User: What is the target, and where does the binder sit on it?

Model: It is a cold shock domain-containing protein from Bacteria candidate phyla. The binder, a nanobody, covers a stretch of strands and loops bearing exposed phenylalanines and several lysines. Every structure and outcome here is a prediction from modeled complexes, not a measurement.

User: Here are the sequences, numbered sequentially rather than by an antibody scheme.

Target: MKGIIKKLSENGFGFITPDNGGKDVFFHANDVADEGFKSLQEGDAVMFQMGESPKGPKATDVKVAGAETSAEAEAAPSEESSEE

Starting nanobody: QVQLVESGGGSVQAGGSLRLSCAASGSTYGLYAMGWFRQAPGKEREGVAALFIMGDETYYANSVKGRFTVSLDNAKNTVYLQMNSLKPEDTALYYCAASDNYIENLLDPSKYKYWGQGTQVTVSA

Here is the predicted structure of the unmutated complex.
Amino acid sequence: MKGIIKKLSENGFGFITPDNGGKDVFFHANDVADEGFKSLQEGDAVMFQMGESPKGPKATDVKVAGAETSAEAEAAPSEESSEE
Amino acid sequence: QVQLVESGGGSVQAGGSLRLSCAASGSTYGLYAMGWFRQAPGKEREGVAALFIMGDETYYANSVKGRFTVSLDNAKNTVYLQMNSLKPEDTALYYCAASDNYIENLLDPSKYKYWGQGTQVTVSA
């Protein structure tokens, strides 16, 4: 799922507004991939999965959108491969 | 449906303390915010103190900062308001409220969906 960071708290949590028009979703810093919570900013585009907690739904595996782009930089982007 | 039940109200002399409790029941899964509001006769309902349920962040009206403390039970179904150094102007009907949506201003009563019936606090001079 994709969304936009709505709120970040220095107390280690935040909220995401999903792109699909759903209600804002809570996430904890521990649910951000690669310990990346400190790198997030309000307004960042992110990818996430829906998970559950005892108190309510939460976002899990939260990543900045395009984070896999740097991992795929060694592989040619699909646009460059289309030159053939 | 969420049901909110306040307790702990009463009469106290100025300078005294009271502790309010708000027990939430029903469909409490997915609540994001809870808070305390108050309404004196002839006045609009105003925010007193509030917190995020799943985060550790609290908010207070300027008139109560340093005197009131909002806290959440570890079981996450009961919110408390510890009221110290009470003044006659704190006399009001105190309400507990909850929301299942993110709220930017947690002290804005218009943003809350669920409300208790209120508990009276009376502070005599």

Each mutant is built on the current lead and compared with it. What happens with Y32K in CDR1 plus M54Y in CDR2?

Model: The pair is about level with the start by the score and is not kept. K32 retains tyrosine's contacts with target F15 and the D24 backbone but loses target F26. Y54 lies against target F26 and K55, as methionine does, and binder D100 trades a backbone hydrogen bond for a salt bridge to target K23. The substitutions could be neutral or could offset each other.

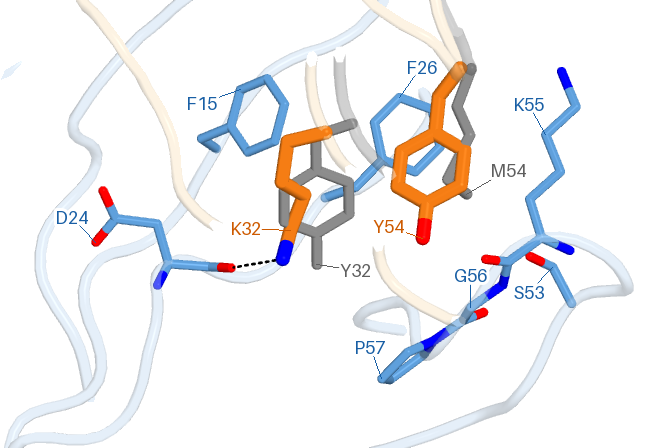
Y32K and M54Y near target F15, D24, F26 and K55, with old side chains gray, new ones orange and target residues blue. The close-ups each come from a single predicted structure, whose polar contacts are dashed; some don't hold up in repeat predictions, and the text doesn't count them.

User: What about Y29P in CDR1?

Model: It is predicted to impair binding severely. Y29 rests along the target loop from P54 to P57 and hydrogen-bonds to the G56 backbone. Proline lacks that reach and constrains the backbone, which may explain why no reliable pose emerges.

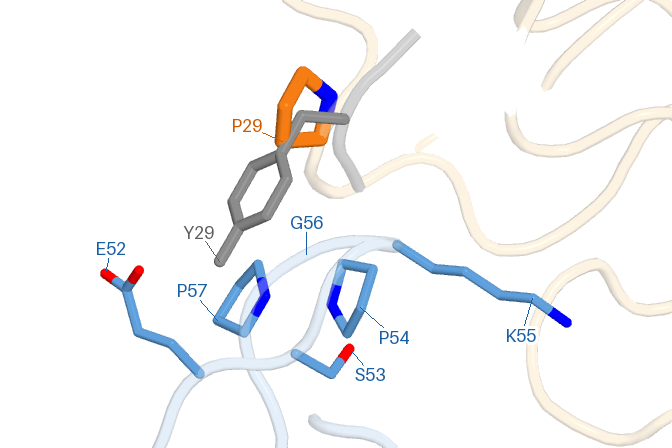
Y29P beside target P54, K55, G56 and P57.

User: And the binder's G55L, in CDR2?

Model: This mutant is inferior by the score. Glycine only grazes target F13 and F26, whereas leucine presses against F13. Despite some new contacts elsewhere, binder Y29 loses target P54 and K55, and binder G30 loses its backbone bond to K55. The added bulk seems to shift the nanobody.

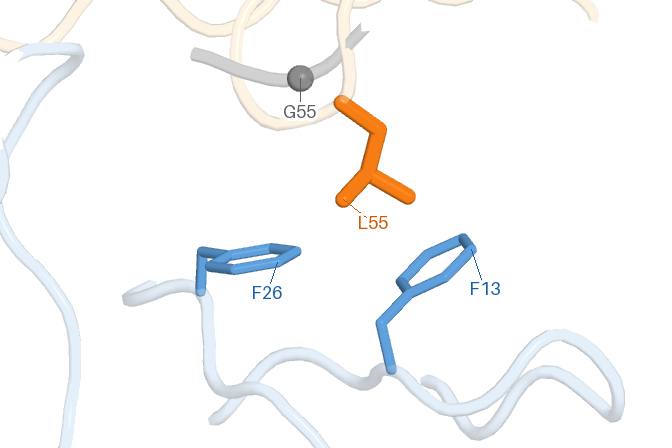
G55L near target F13 and F26, with the old binder laid onto the new pose.

User: How does Y32R fare?

Model: It is predicted to improve binding and becomes the current lead. Arginine gives up target F26 but keeps F15 and the hydrogen bond to the D24 backbone. Binder D100 now forms a salt bridge with target K23, and binder M54 reaches target G56. A flexible cation plausibly suits a spot between an aromatic ring and an aspartate, although R32 itself shows no salt bridge.

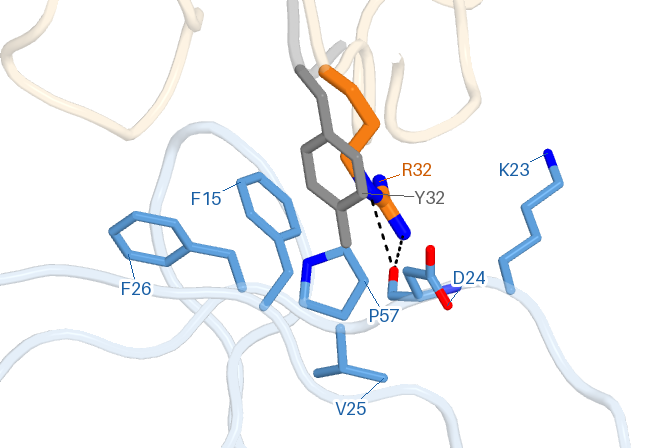
Y32R among target F15, K23, D24 and F26.

User: What do T28M in CDR1 and D56P in CDR2 do?

Model: Together they are far inferior by the score. Either residue at 28 just brushes target K55. P56 meets target F13 but loses aspartate's backbone hydrogen bond to N11, and binder N74 leaves target K55. Proline's rigidity is a suspect, but neither substitution is tested alone.

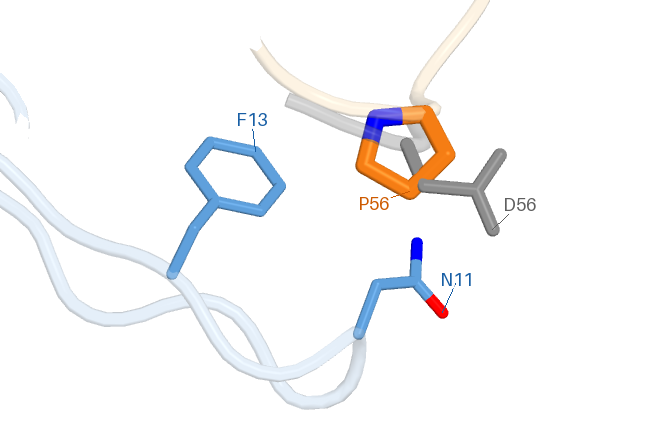
D56P beside target N11 and F13.

User: Next is D100E, in CDR3.

Model: A large loss of binding is predicted. D100 makes the salt bridge with target K23, and with glutamate the complex cannot be placed confidently. Since the charge is unchanged, side-chain length or loop geometry probably matters.

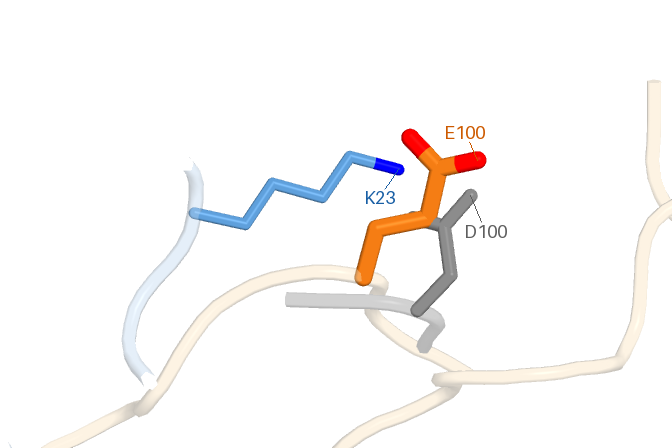
D100E next to target K23.

User: What of F52N with M54Y, both in CDR2?

Model: The score puts this mutant far below the current lead. Binder F52 nestles against target K7, F13 and F15, while M54 touches F26, K55 and G56. No dependable pose remains. Small, polar asparagine is probably a poor partner for those rings, though Y54 may share the blame.

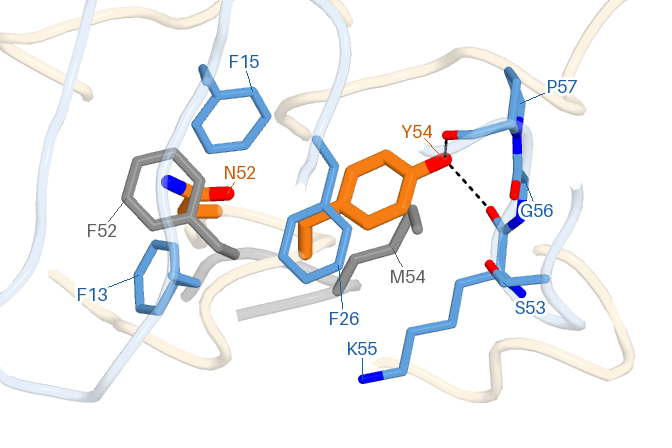
F52N and M54Y near target F13, F15, F26 and K55.

User: And D100W?

Model: It is predicted to impair binding. Uncharged tryptophan cannot form the salt bridge and hardly reaches target K23, and binder M54 loses target G56. The drop is smaller than with glutamate, which the contacts do not explain.

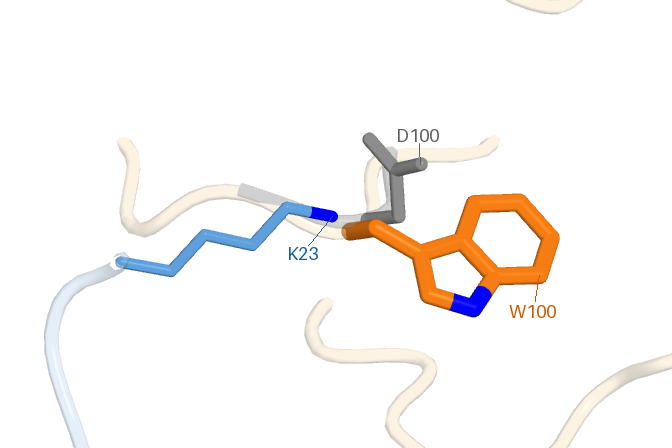
D100W next to target K23.

User: What if R32Y is combined with M54Y?

Model: That is greatly inferior by the score. Y32 regains target F26 but makes no hydrogen bond to the D24 backbone, and Y54 keeps F26 and K55 while losing G56. This is the first mutant with tyrosine in place of lysine at 32, and it fares worse, again suggesting that a cation suits the position.

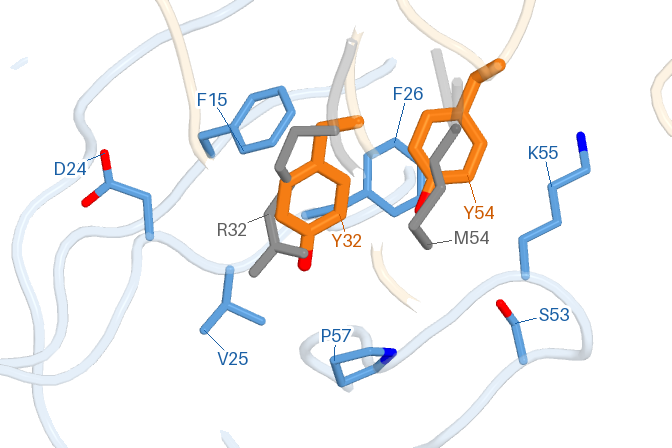
R32Y and M54Y near target F15, D24, F26 and K55.

User: How about F52M?

Model: Predicted binding is impaired. Methionine still touches target F13 and F15 but no longer K7. Hydrophobicity alone appears insufficient, perhaps because a flat ring spans all three better.

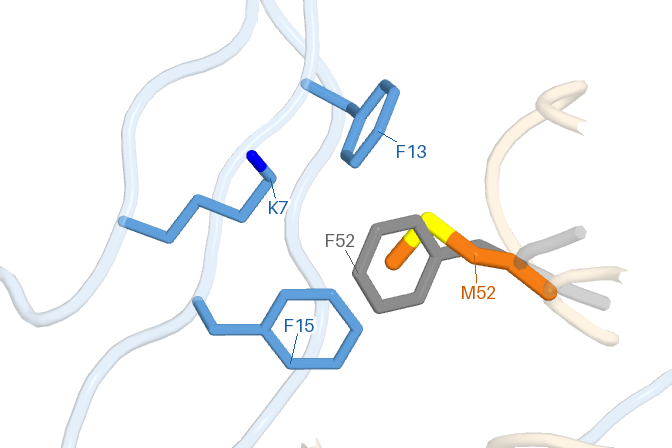
F52M facing target K7, F13 and F15.

User: What comes of T28Y with I53L in CDR2?

Model: The mutant is inferior by the score. Y28, like threonine, only skims target K55. L53 keeps the backbone hydrogen bond to K55 but loses isoleucine's packing against it, and binder M54 loses target G56. Isoleucine's branching may fit better, though the two effects cannot be separated.

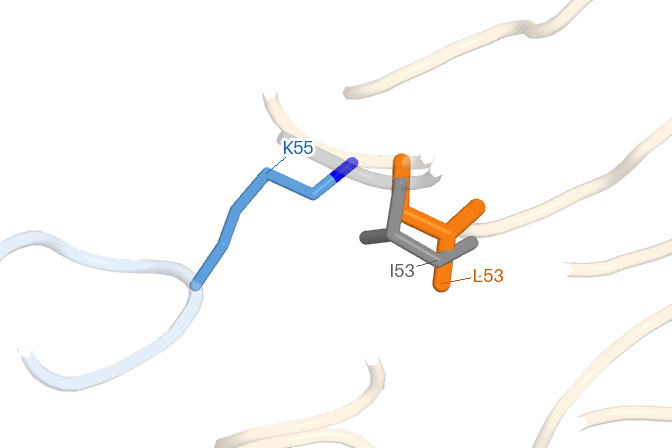
I53L beside target K55.

User: And Y29H with E57G in CDR2?

Model: They are predicted to impair binding greatly, and no trustworthy pose is found. Histidine offers less surface to the target's P54 to P57 loop. Glycine removes the side chain that salt-bridges target K7 and lies against F13, and E57 also hydrogen-bonds to S9. Either change could be responsible.

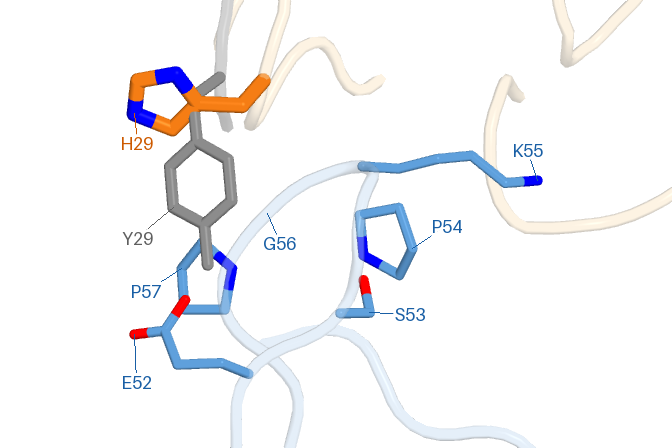
Y29H beside target P54, K55, G56 and P57.

User: What about L31D in CDR1 with D56F?

Model: By the score, the pair is much inferior. L31 grazes target K55, whereas D31 finds no stable partner. F56 preserves the backbone bond to target N11. Binder N101 gains a bond to the target D24 backbone, but Y29 loses target K55 and P57, and M54 loses G56. The cost may therefore be indirect, through a loosened hold on that loop.

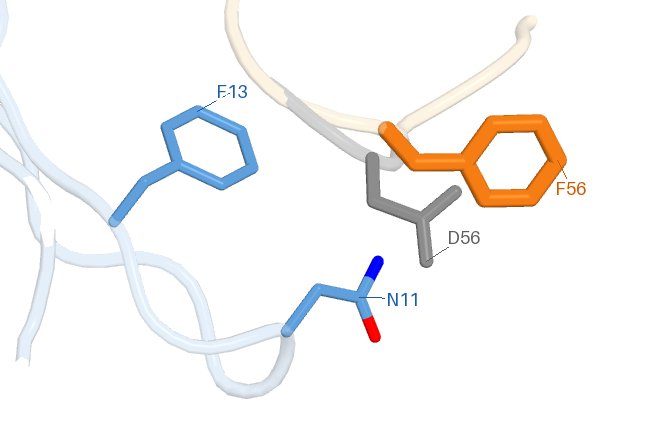
D56F near target N11 and F13.

User: How do F52L and Y102H in CDR3 fare?

Model: A steep fall in binding is predicted, with no credible pose. Binder F52 covers target K7, F13 and F15, and Y102 covers K6, K7, F15 and D24. Shrinking both probably weakens the packing around K7 and F15, but their shares are unknown.

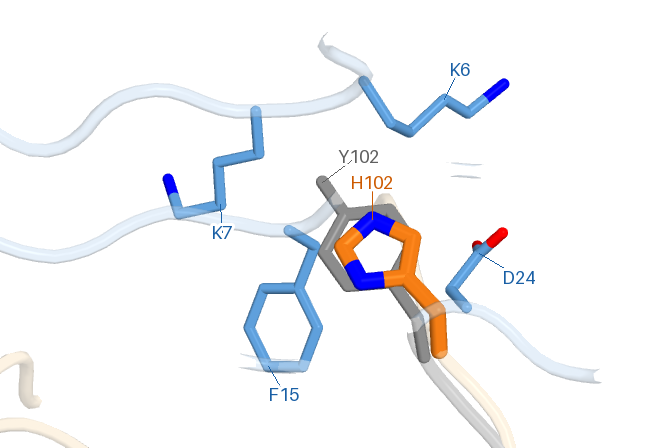
Y102H near target K6, K7, F15 and D24, with the mutant laid onto the earlier design's pose.

User: And L31F with R32K?

Model: This mutant is superior by the score and becomes the current lead. F31 only brushes target K55, as leucine does, and K32 keeps arginine's contacts with F15 and the D24 backbone. Binder M54 loses target G56, so that contact seems dispensable. The contacts do not explain the gain, and neither substitution can take the credit alone.

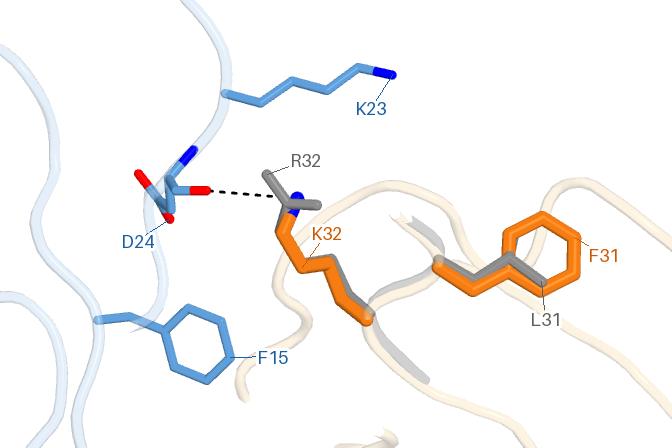
L31F and R32K with target F15, K23 and D24.

User: What does N101H in CDR3 do?

Model: Predicted binding is essentially unchanged, so the current lead stays. Histidine leans on target K23 as asparagine does. Binder K32 loses its bond to the target D24 backbone, so that bond alone is unlikely to explain the value of position 32.

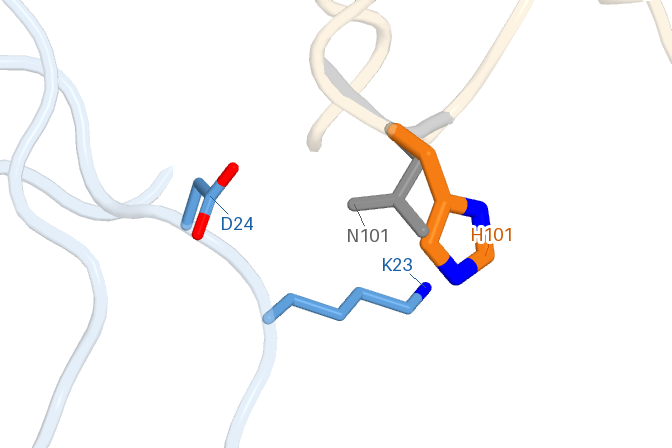
N101H beside target K23 and D24.

User: And E57W?

Model: It is far inferior by the score, and the pose becomes uncertain. Tryptophan cannot replace glutamate's salt bridge to target K7, and its bulk may crowd S9 and F13. This substitution stands alone, so it points directly to the importance of position 57.

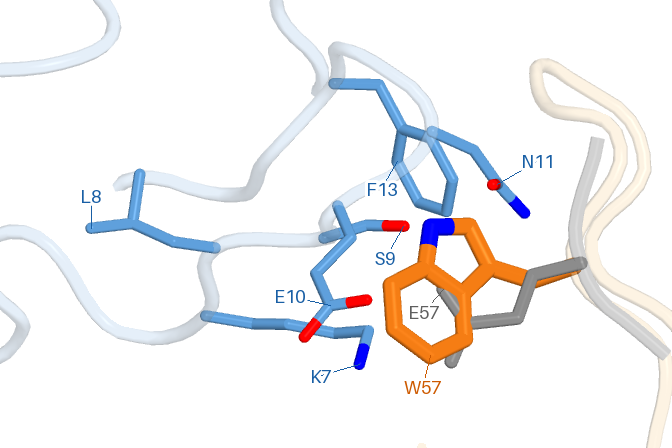
E57W near target K7, S9 and F13, with the mutant laid onto the earlier design's pose.

User: What about M54W with G55K?

Model: The combination is predicted to impair binding heavily and yields no convincing pose. Binder M54 fits against target F26 and K55, with binder G55 skirting F13 and F26. Enlarging both may overfill the space, and the new lysine adds positive charge near a lysine-rich surface.

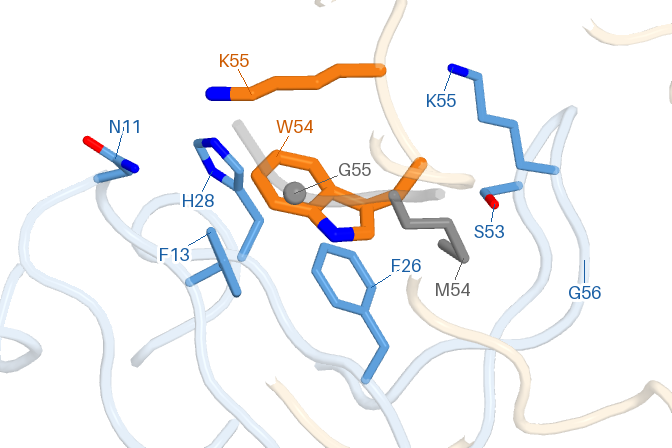
M54W and G55K near target F13, F26 and K55.

User: How does K32Y fare?

Model: It is much inferior by the score. K32 contacts target F15 and the D24 backbone, while the tyrosine mutant has no reliable pose. It amounts to the starting nanobody plus L31F, so F31 does not sustain the gain without the cation beside it.

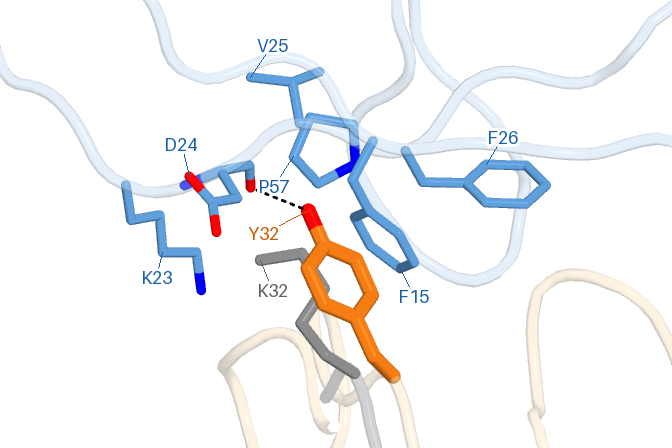
K32Y among target F15, K23, D24 and F26.

User: Which design is best overall?

Model: The one carrying L31F and Y32K relative to the start, reached by way of Y32R. It is far superior to the start by the score, and its modeled interface is moderately confident.

Final nanobody: QVQLVESGGGSVQAGGSLRLSCAASGSTYGFKAMGWFRQAPGKEREGVAALFIMGDETYYANSVKGRFTVSLDNAKNTVYLQMNSLKPEDTALYYCAASDNYIENLLDPSKYKYWGQGTQVTVSA

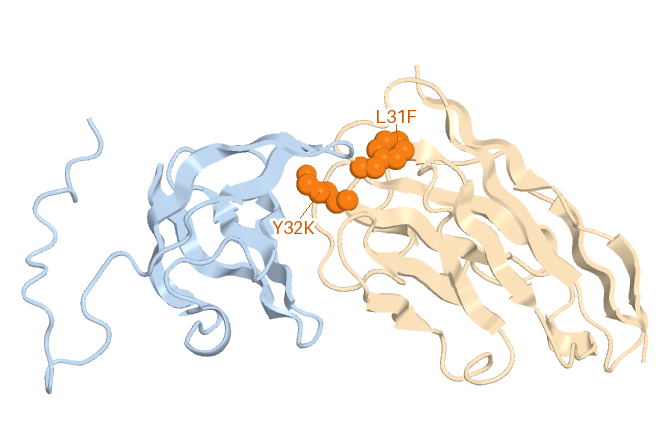
The whole final complex, with the target pale blue, the binder pale orange and side chains that differ from the start as orange spheres.

User: So what does this target want from a binder?

Model: The predictions favor aromatic packing flanked by well-placed charges. On the binder, Y29 lies along the target's P54 to P57 loop, F52 covers target K7, F13 and F15, and Y102 adjoins K6, K7, F15 and D24, although Y102 is never changed alone. Position 32 favors lysine or arginine over tyrosine, beside target F15 and D24. E57 pairs with target K7, and D100, specifically aspartate, pairs with K23.

The predictions also favor keeping I53, M54, G55 and D56 in CDR2, though only G55 is tested singly. Position 101 accepts asparagine or histidine, and phenylalanine works at 31 alongside K32. They disfavor proline at 29, a nonaromatic residue at 52, bulk at 55 or 57, and lengthening or removing the acid at 100.